User: The target is a HicB-like antitoxin domain-containing protein from Pseudomonadota: MRYPIAIEIGTGETAYGIVVPDLPGCFSAGDTLDEAVVGAGEAVTGWIEAMPGAGGVVPAASAMAAIQGEPAYAGWLFDVVVVEPTDYSGIG

The starting nanobody, numbered sequentially along its chain, is: EVQLVESGGGLVQAGGSLRLFCAASGFTLSSYTMAWLRQAPGKRREWVALIFTKGATEYADSVKDRFTISRDNAKNTVSLQMNSLKPEDTAIYFCARVSGNNFGLWGQGTQVTVSS

The predicted pose of the binder on its target:
């Protein structure tokens, strides 16, 4: 599954922030981009896992252009988070 | 040495307003994504509002257009303006620093009680 994300760029003094616009309440932050992106994937996984138990429907991903057009995210970076129903977590 | 302290809670009638404050010590609050959460009696803690380091905000649907999160960098505080309060808003409100997909630092919370 792929969801567009909006990324507020951090610095050595400020943290990175990530929101997943298609999934209300799904967000992450980190001192580095890698930490924030890993957290975003975990946040998406957790958000989706809660939906079947509640009888809800997993929202479809928006087109990236729609997310990039949101005034709230002006000047942010944009990327995609890919999550799988079953993680392969190592080499072994 | 690093802590968050919430204040401003109290008893208010439905339709009323309150402003909560969260003071940070031991770190620069504006360097982190900050959030308000709440926990009502017998319920799980739920996210209420979030402010990113450059001022962008997100809100839970249940409080959107009624609550406003803001930050005062000079005072090293985050605040939550709560308008049009409902009995369902009764909860302990917590300020938190976001870390990954979770909350790594919490305050002790401040009680908000909305009477009908």
């Amino acid at each position: 599954m792929r969801y567009p994300i909006a990324i507020e760029i951090g610095t050595g003094e400020t943290a990175y922030g990530i929101v997943v616009p298609d999934l209300p309440g799904c967000f992450s932050a980190g001192d580095t981009l890698d930490e924030a992106v890993v957290g975003a994937g975990e946040a998406v996984t957790g958000w989706i896992e809660a939906m079947p138990g509640a009888g809800g429907v997993v929202p479809a991903a928006s087109a990236m252009a729609a997310i990039q057009g949101e005034p709230a995210y002006a000047g942010w970076l944009f990327d995609v988070v890919v999550v799988e129903p079953t993680d392969y977590s190592g080499i072994g | 040495e690093v802590q968050l302290v919430e204040s401003g809670g109290g008893l208010v009638q439905a339709g009323g307003s309150l402003r909560l404050f969260c003071a940070a010590s031991g770190f620069t609050l504006s360097s982190y994504t900050m959030a308000w959460l709440r926990q009502a009696p017998g319920k799980r803690r739920e996210w209420v509002a979030l402010i990113f380091t450059k001022g962008a905000t997100e809100y839970a649907d249940s409080v959107k257009d009624r609550f406003t999160i803001s930050r005062d960098n000079a005072k090293n505080t985050v605040s939550l303006q709560m308008n049009s309060l409902k009995p369902e808003d009764t909860a302990i409100y917590f300020c938190a620093r976001v870390s990954g997909n979770n909350f790594g630092l919490w305050g002790q919370g401040t009680q908000v009680t909305v009477s009908s």

Expert: All the structures here, and every verdict on whether a mutation helps, hurts or leaves binding alone, come from computation rather than measurement.

User: The first trial is K54R in the binder's CDR2. K54 lies against target E8 and hydrogen-bonds to it and to the I9 backbone. What happens?

Expert: Predicted binding is about the same. Arginine keeps those contacts and adds a salt bridge to E8, perhaps worth little because lysine already supplies a positive charge. The starting design remains the parent, the best so far on which each trial builds.

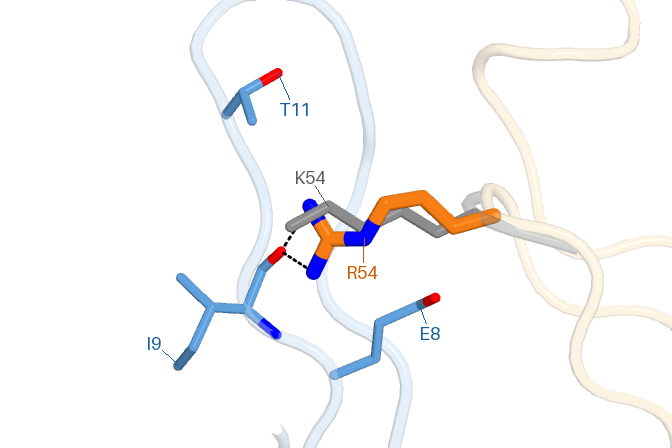
K54R beside target E8, I9 and T11, with the old side chain gray, the new one orange and target residues blue. The close-ups each come from a single predicted structure, whose polar contacts are dashed; the text counts only contacts that most of the models share.

User: What about S30N in CDR1, where serine only grazes target T14?

Expert: The prediction hardly moves. Asparagine also just brushes T14, so this position probably contributes little. The parent stays.

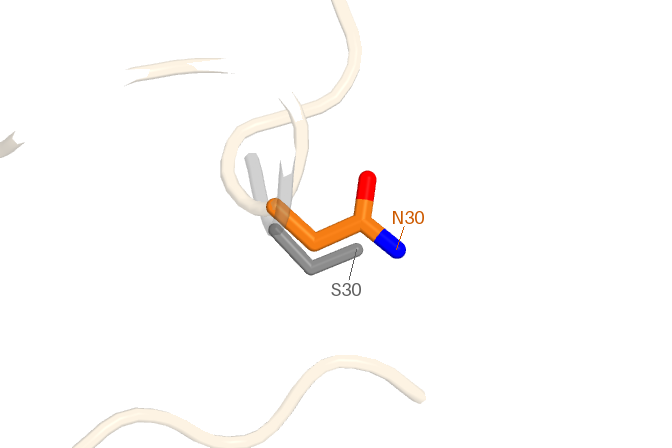
S30N, with no target residue near enough to draw.

User: N101 in CDR3 rests against target G39, E42 and A43. What does N101R do?

Expert: It leaves predicted binding much as it was, and is not kept. Arginine touches E42 and A43 but not G39, and forms no salt bridge. The binder's G100 also loses a hydrogen bond to target S28.

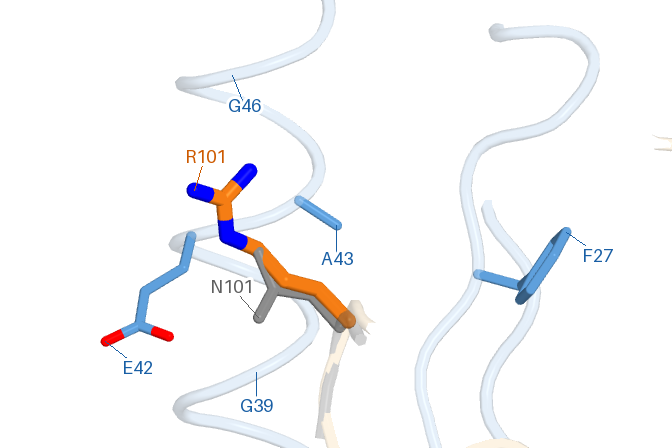
N101R with target F27, G39, E42, A43 and G46.

User: Next come Y32N and T53K together. Y32 in CDR1 skims target D31, while T53 in CDR2 touches T14 and hydrogen-bonds to E8 through both backbone and side chain.

Expert: The pair is predicted to bind more weakly and is dropped. The model finds no reliable placement for the binder. Losing threonine's hydroxyl could matter, but neither mutation is tested alone.

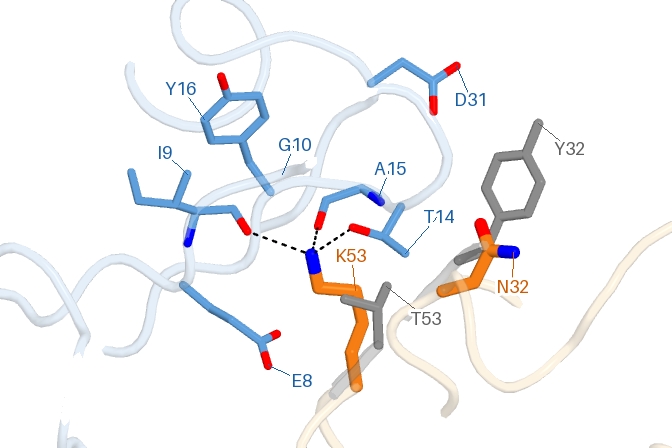
T53K and Y32N with target E8, T14, A15 and D31.

User: And F52P? This CDR2 phenylalanine sits against target G17, I18, V19 and W76.

Expert: The variant comes out far behind in the prediction, with no dependable pose. Proline probably leaves that largely hydrophobic patch uncovered and may distort the binder's backbone. F52 stays.

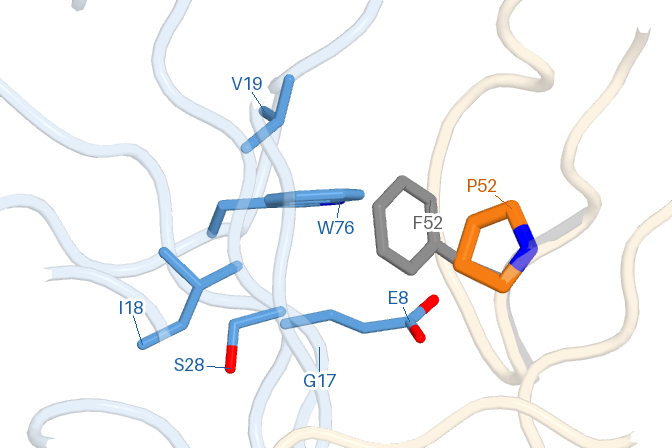
F52P laid onto the parent's pose, with target G17, I18, V19 and W76.

User: Now K54R is paired with F103Y. K54 contacts target E8 and I9, and F103 in CDR3 leans on target F27.

Expert: This combination is predicted to bind more tightly and becomes the parent. R54 again bridges to E8 and Y103 stays on F27, though binder G100 loses its bond to target S28. Since K54R alone was neutral, tyrosine likely makes the difference, at least alongside arginine. These contacts don't show why.

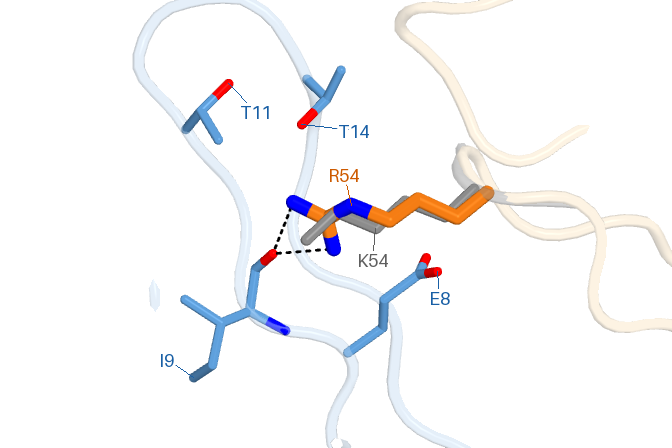
K54R with target E8, I9, T11 and T14.

User: What about F52K with Y103I? F52 covers target G17, I18, V19 and W76, and Y103 meets F27.

Expert: That variant is much less likely to bind, by the model, and is discarded. Its position on the target is uncertain. Two aromatic rings go at once and a charge may land on a hydrophobic patch, so the blame cannot be apportioned.

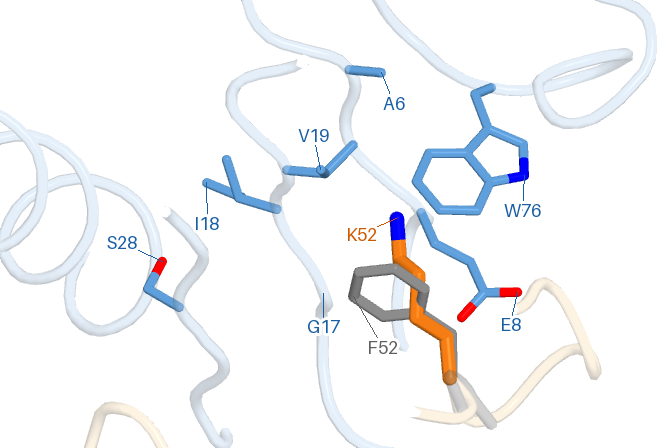
F52K laid onto the parent's pose, with target E8, G17, V19 and W76.

User: How does F52V fare, replacing the ring on that same patch?

Expert: It is a far poorer predicted binder, without a trustworthy pose. Valine is hydrophobic but presumably too short to span target V19 and W76. The parent is unchanged.

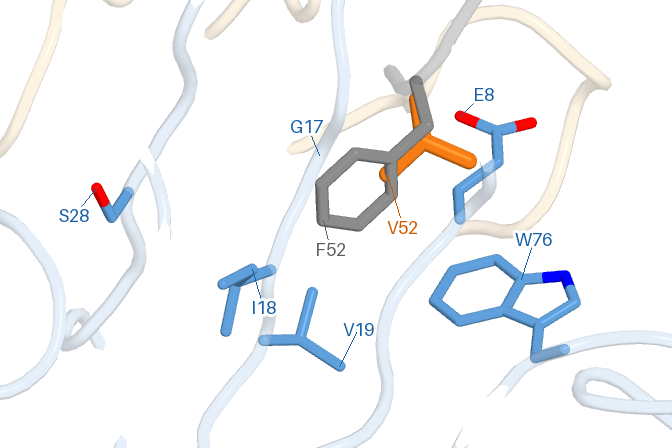
F52V with target G17, I18, V19 and W76.

User: And F52Y, which adds a hydroxyl to the ring on that patch?

Expert: It comes out behind in the prediction, though by less than valine, and is not kept. No pose is convincing. The ring probably helps, while the hydroxyl may lack room or a polar partner.

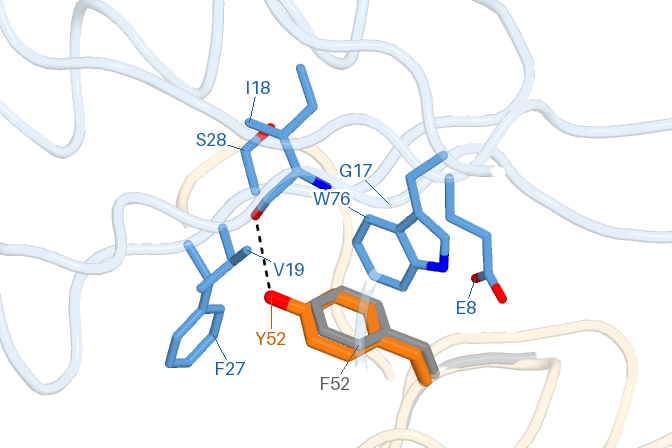
F52Y with target G17, V19, F27 and W76.

User: The next trial combines L50P and N101V. L50 in CDR2 touches target F27, and N101 meets G39, E42 and A43.

Expert: Together they are predicted to diminish binding, so the parent stands. The binder cannot be placed with confidence. Proline may disrupt the strand leading into CDR2, but its effect is not separated from valine's.

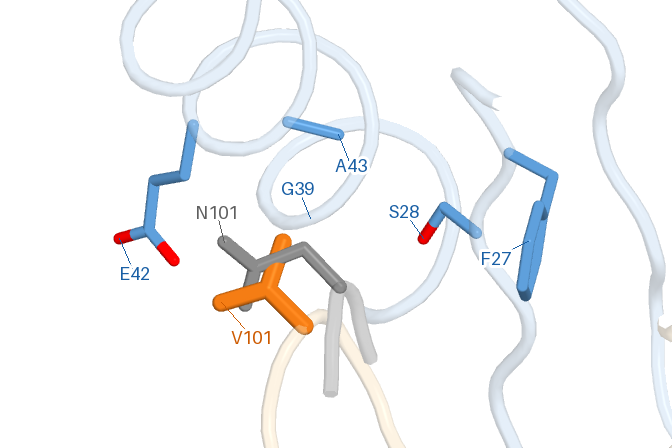
N101V with target G39, E42 and A43.

User: What does L50A do to the leucine's contact with target F27?

Expert: The variant comes out ahead in the prediction and is the new parent. Alanine still touches F27, the binder's framework W47 gains target P24, and F52 gains E8 and F27. A smaller side chain seems to let the neighbouring rings settle closer to the target.

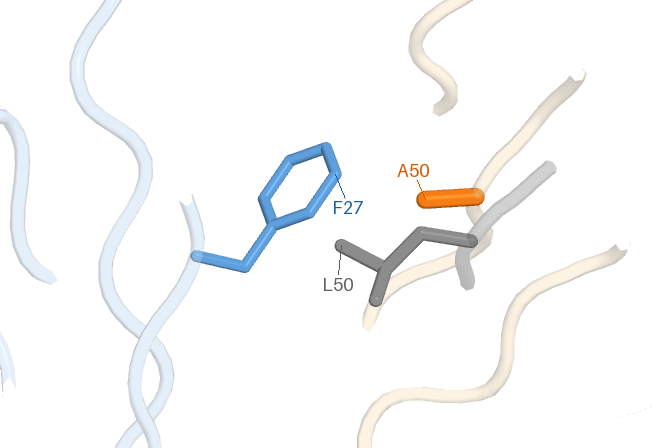
L50A with target F27.

User: Binder F52 now touches target E8, G17, I18, V19, F27 and W76. What about F52L?

Expert: It is predicted to bind far more weakly, so F52 remains. Leucine reaches only V19 and W76. Binder S31 and T53 lose backbone hydrogen bonds to target A15 and E8, and binder V98 loses target A29. The flat ring apparently fills the site and helps seat the surrounding loops.

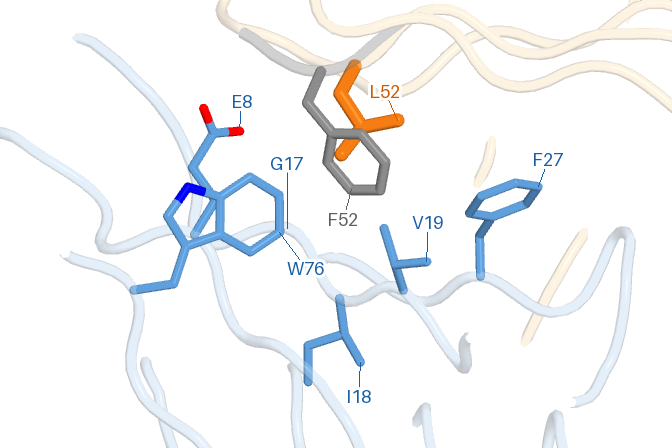
F52L with target G17, V19, F27 and W76.

User: In this parent, Y103 rests on target F27 and also hydrogen-bonds to the G25 backbone. What does Y103N do?

Expert: It is predicted to diminish binding sharply and is set aside. Asparagine makes no lasting target contact. Binder W47, F52 and V98 also lose target P24, E8 and F27, respectively. Polarity alone seems unable to replace a ring's reach and packing.

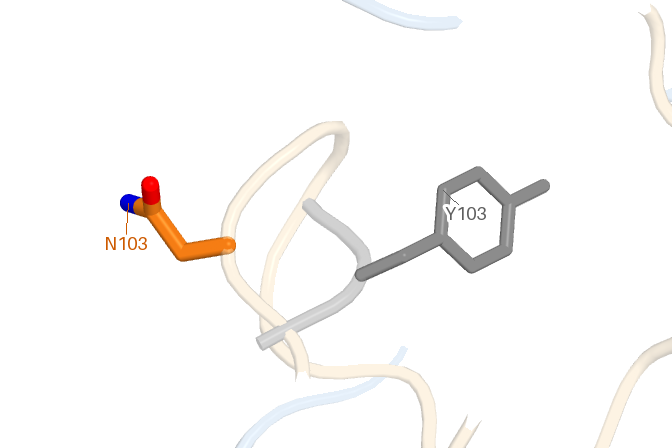
Y103N with the parent laid onto the variant's pose and no target residue near enough to draw.

User: And A50F, where the binder's alanine touches target F27?

Expert: The variant is much less likely to bind, by the model, and has no reliable pose. A ring probably crowds F27, consistent with alanine outdoing leucine. A50 stays.

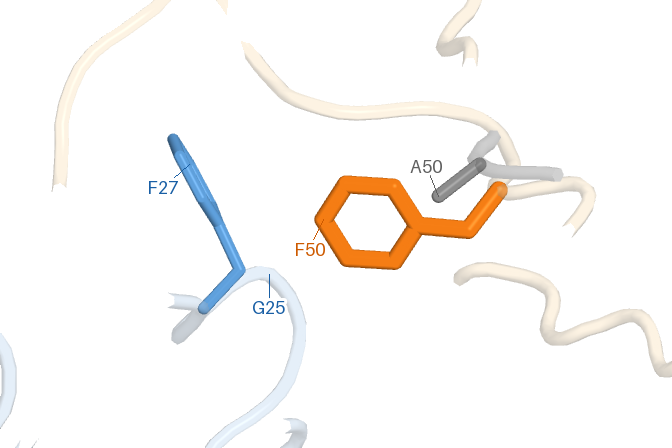
A50F with target G25 and F27.

User: R54 has a salt bridge and a backbone hydrogen bond to target E8, plus a bond to the I9 backbone. What about R54F?

Expert: It falls far behind in the prediction and is dropped. Phenylalanine keeps the packing and backbone bond at E8 but loses the salt bridge and the I9 bond, while binder E58 leaves target F27. Lysine and arginine performed alike, so their shared charge and ability to bond to I9 probably matter.

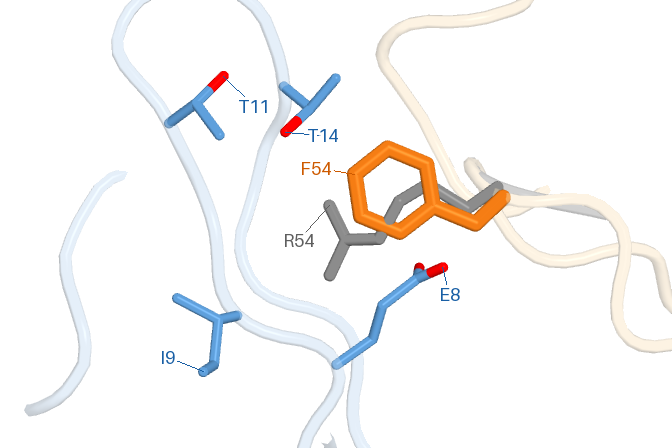
R54F with target E8, I9, T11 and T14.

User: S31 in CDR1 hydrogen-bonds to the backbone of target E13 and pairs backbone to backbone with A15. How does S31L do?

Expert: It is a much poorer predicted binder, so serine stays. Leucine keeps the A15 bond and presses against E13 and T14, but cannot hydrogen-bond to E13. Both its bulk and the missing hydroxyl may count against it.

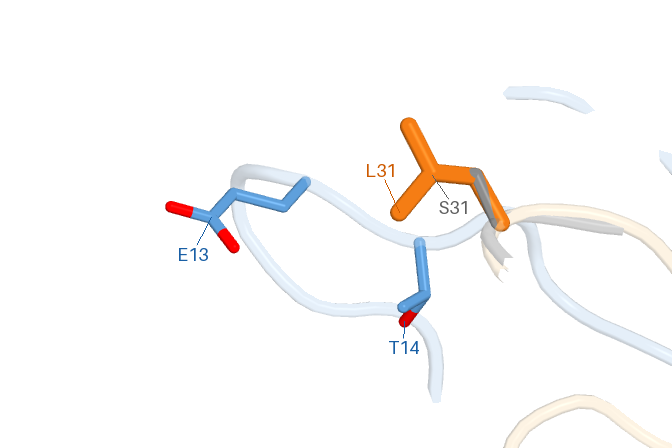
S31L with target E13 and T14.

User: What about S31N, at the same serine bonded to target E13 and A15?

Expert: It is predicted to bind more weakly, though less severely than leucine, and is not kept. Asparagine retains both bonds and adds contact with E13 and T14, so lost contacts don't explain the result. The site may simply suit a smaller polar group.

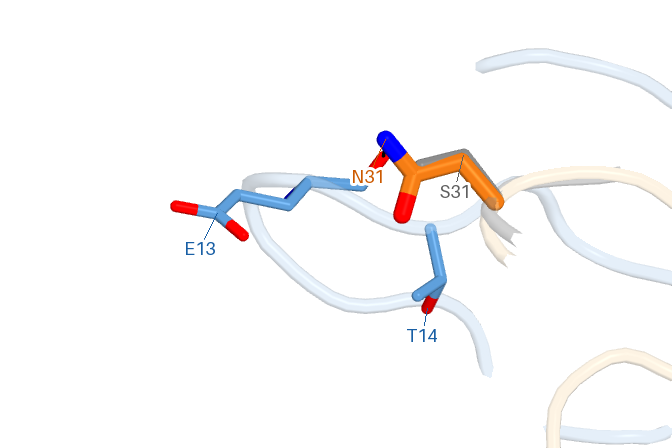
S31N with target E13 and T14.

User: V98 in CDR3 lies along target F27, S28 and A29. What happens with V98H?

Expert: The model makes this variant far less likely to bind and cannot place it reliably. Histidine is larger and more polar, probably a poor match for close packing on this strand. The parent holds.

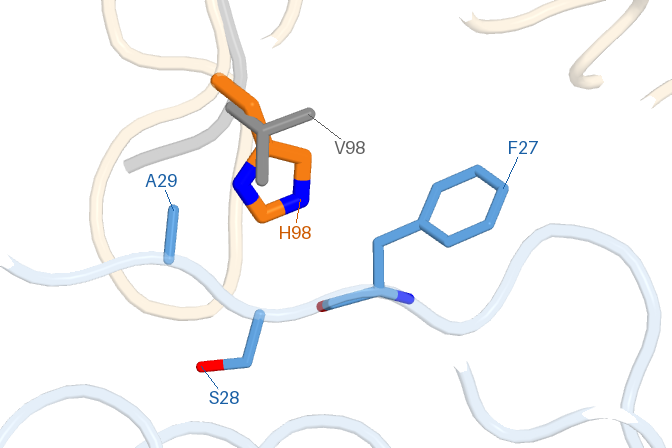
V98H with target F27, S28 and A29.

User: E58, at the end of CDR2, touches target V19 and F27 and hydrogen-bonds to Y73. What does E58I do?

Expert: It is predicted to boost binding and becomes the parent. Isoleucine nestles against F27 and Y73, giving up the hydrogen bond and V19, while binder F52 loses target E8, G17 and I18. Replacing a charge with a hydrophobic group beside two aromatic rings plausibly outweighs those losses.

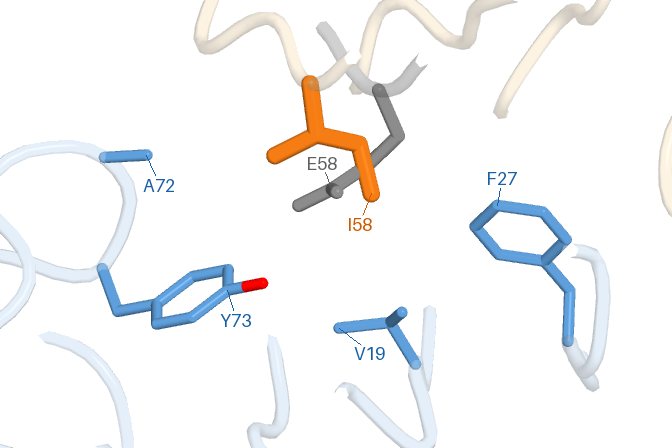
E58I with target V19, F27, A72 and Y73.

User: Which design is best overall?

Expert: The one carrying L50A, K54R, E58I and F103Y, which is predicted to bind far more tightly than the start and has a confidently modelled interface: EVQLVESGGGLVQAGGSLRLFCAASGFTLSSYTMAWLRQAPGKRREWVAAIFTRGATIYADSVKDRFTISRDNAKNTVSLQMNSLKPEDTAIYFCARVSGNNYGLWGQGTQVTVSS

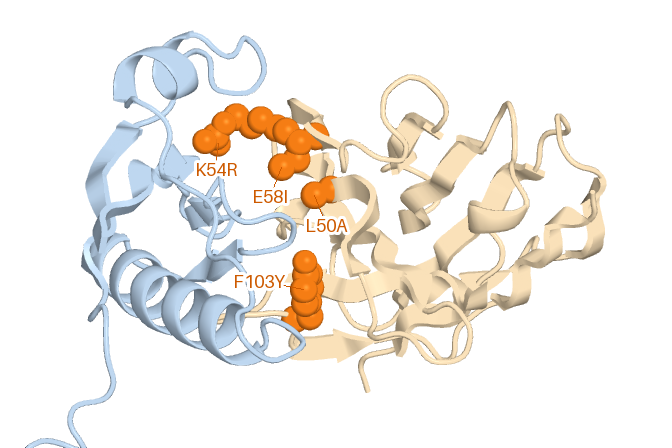
The final complex, with the target pale blue, the binder pale orange and the side chains that differ from the start as orange spheres.

User: What does this target want from a binder?

Expert: The predictions favor a close hydrophobic fit around target F27, supplied by binder W47, A50, F52, I58, V98 and Y103. Position 52 does best as phenylalanine, which also covers target V19 and W76. Position 50 favors a small residue, 58 a hydrophobic one beside target Y73, and 98 valine over histidine. At 103 the preference is an aromatic ring, with tyrosine also able to bond to the target's G25 backbone.

Around that core, the predictions favor a small hydroxyl at binder 31 for the target's E13 backbone and a positive hydrogen-bond donor at 54 for target E8 and I9. Binder T53 also bonds to E8, and G100 pairs with target A29, though neither is tested alone. Positions 30 and 101 each tolerate the one single mutation tried there.

The modelled results argue against replacing F52, adding bulk at 31, 50 or 98, putting a hydrophobic ring at 54, or losing the ring at 103.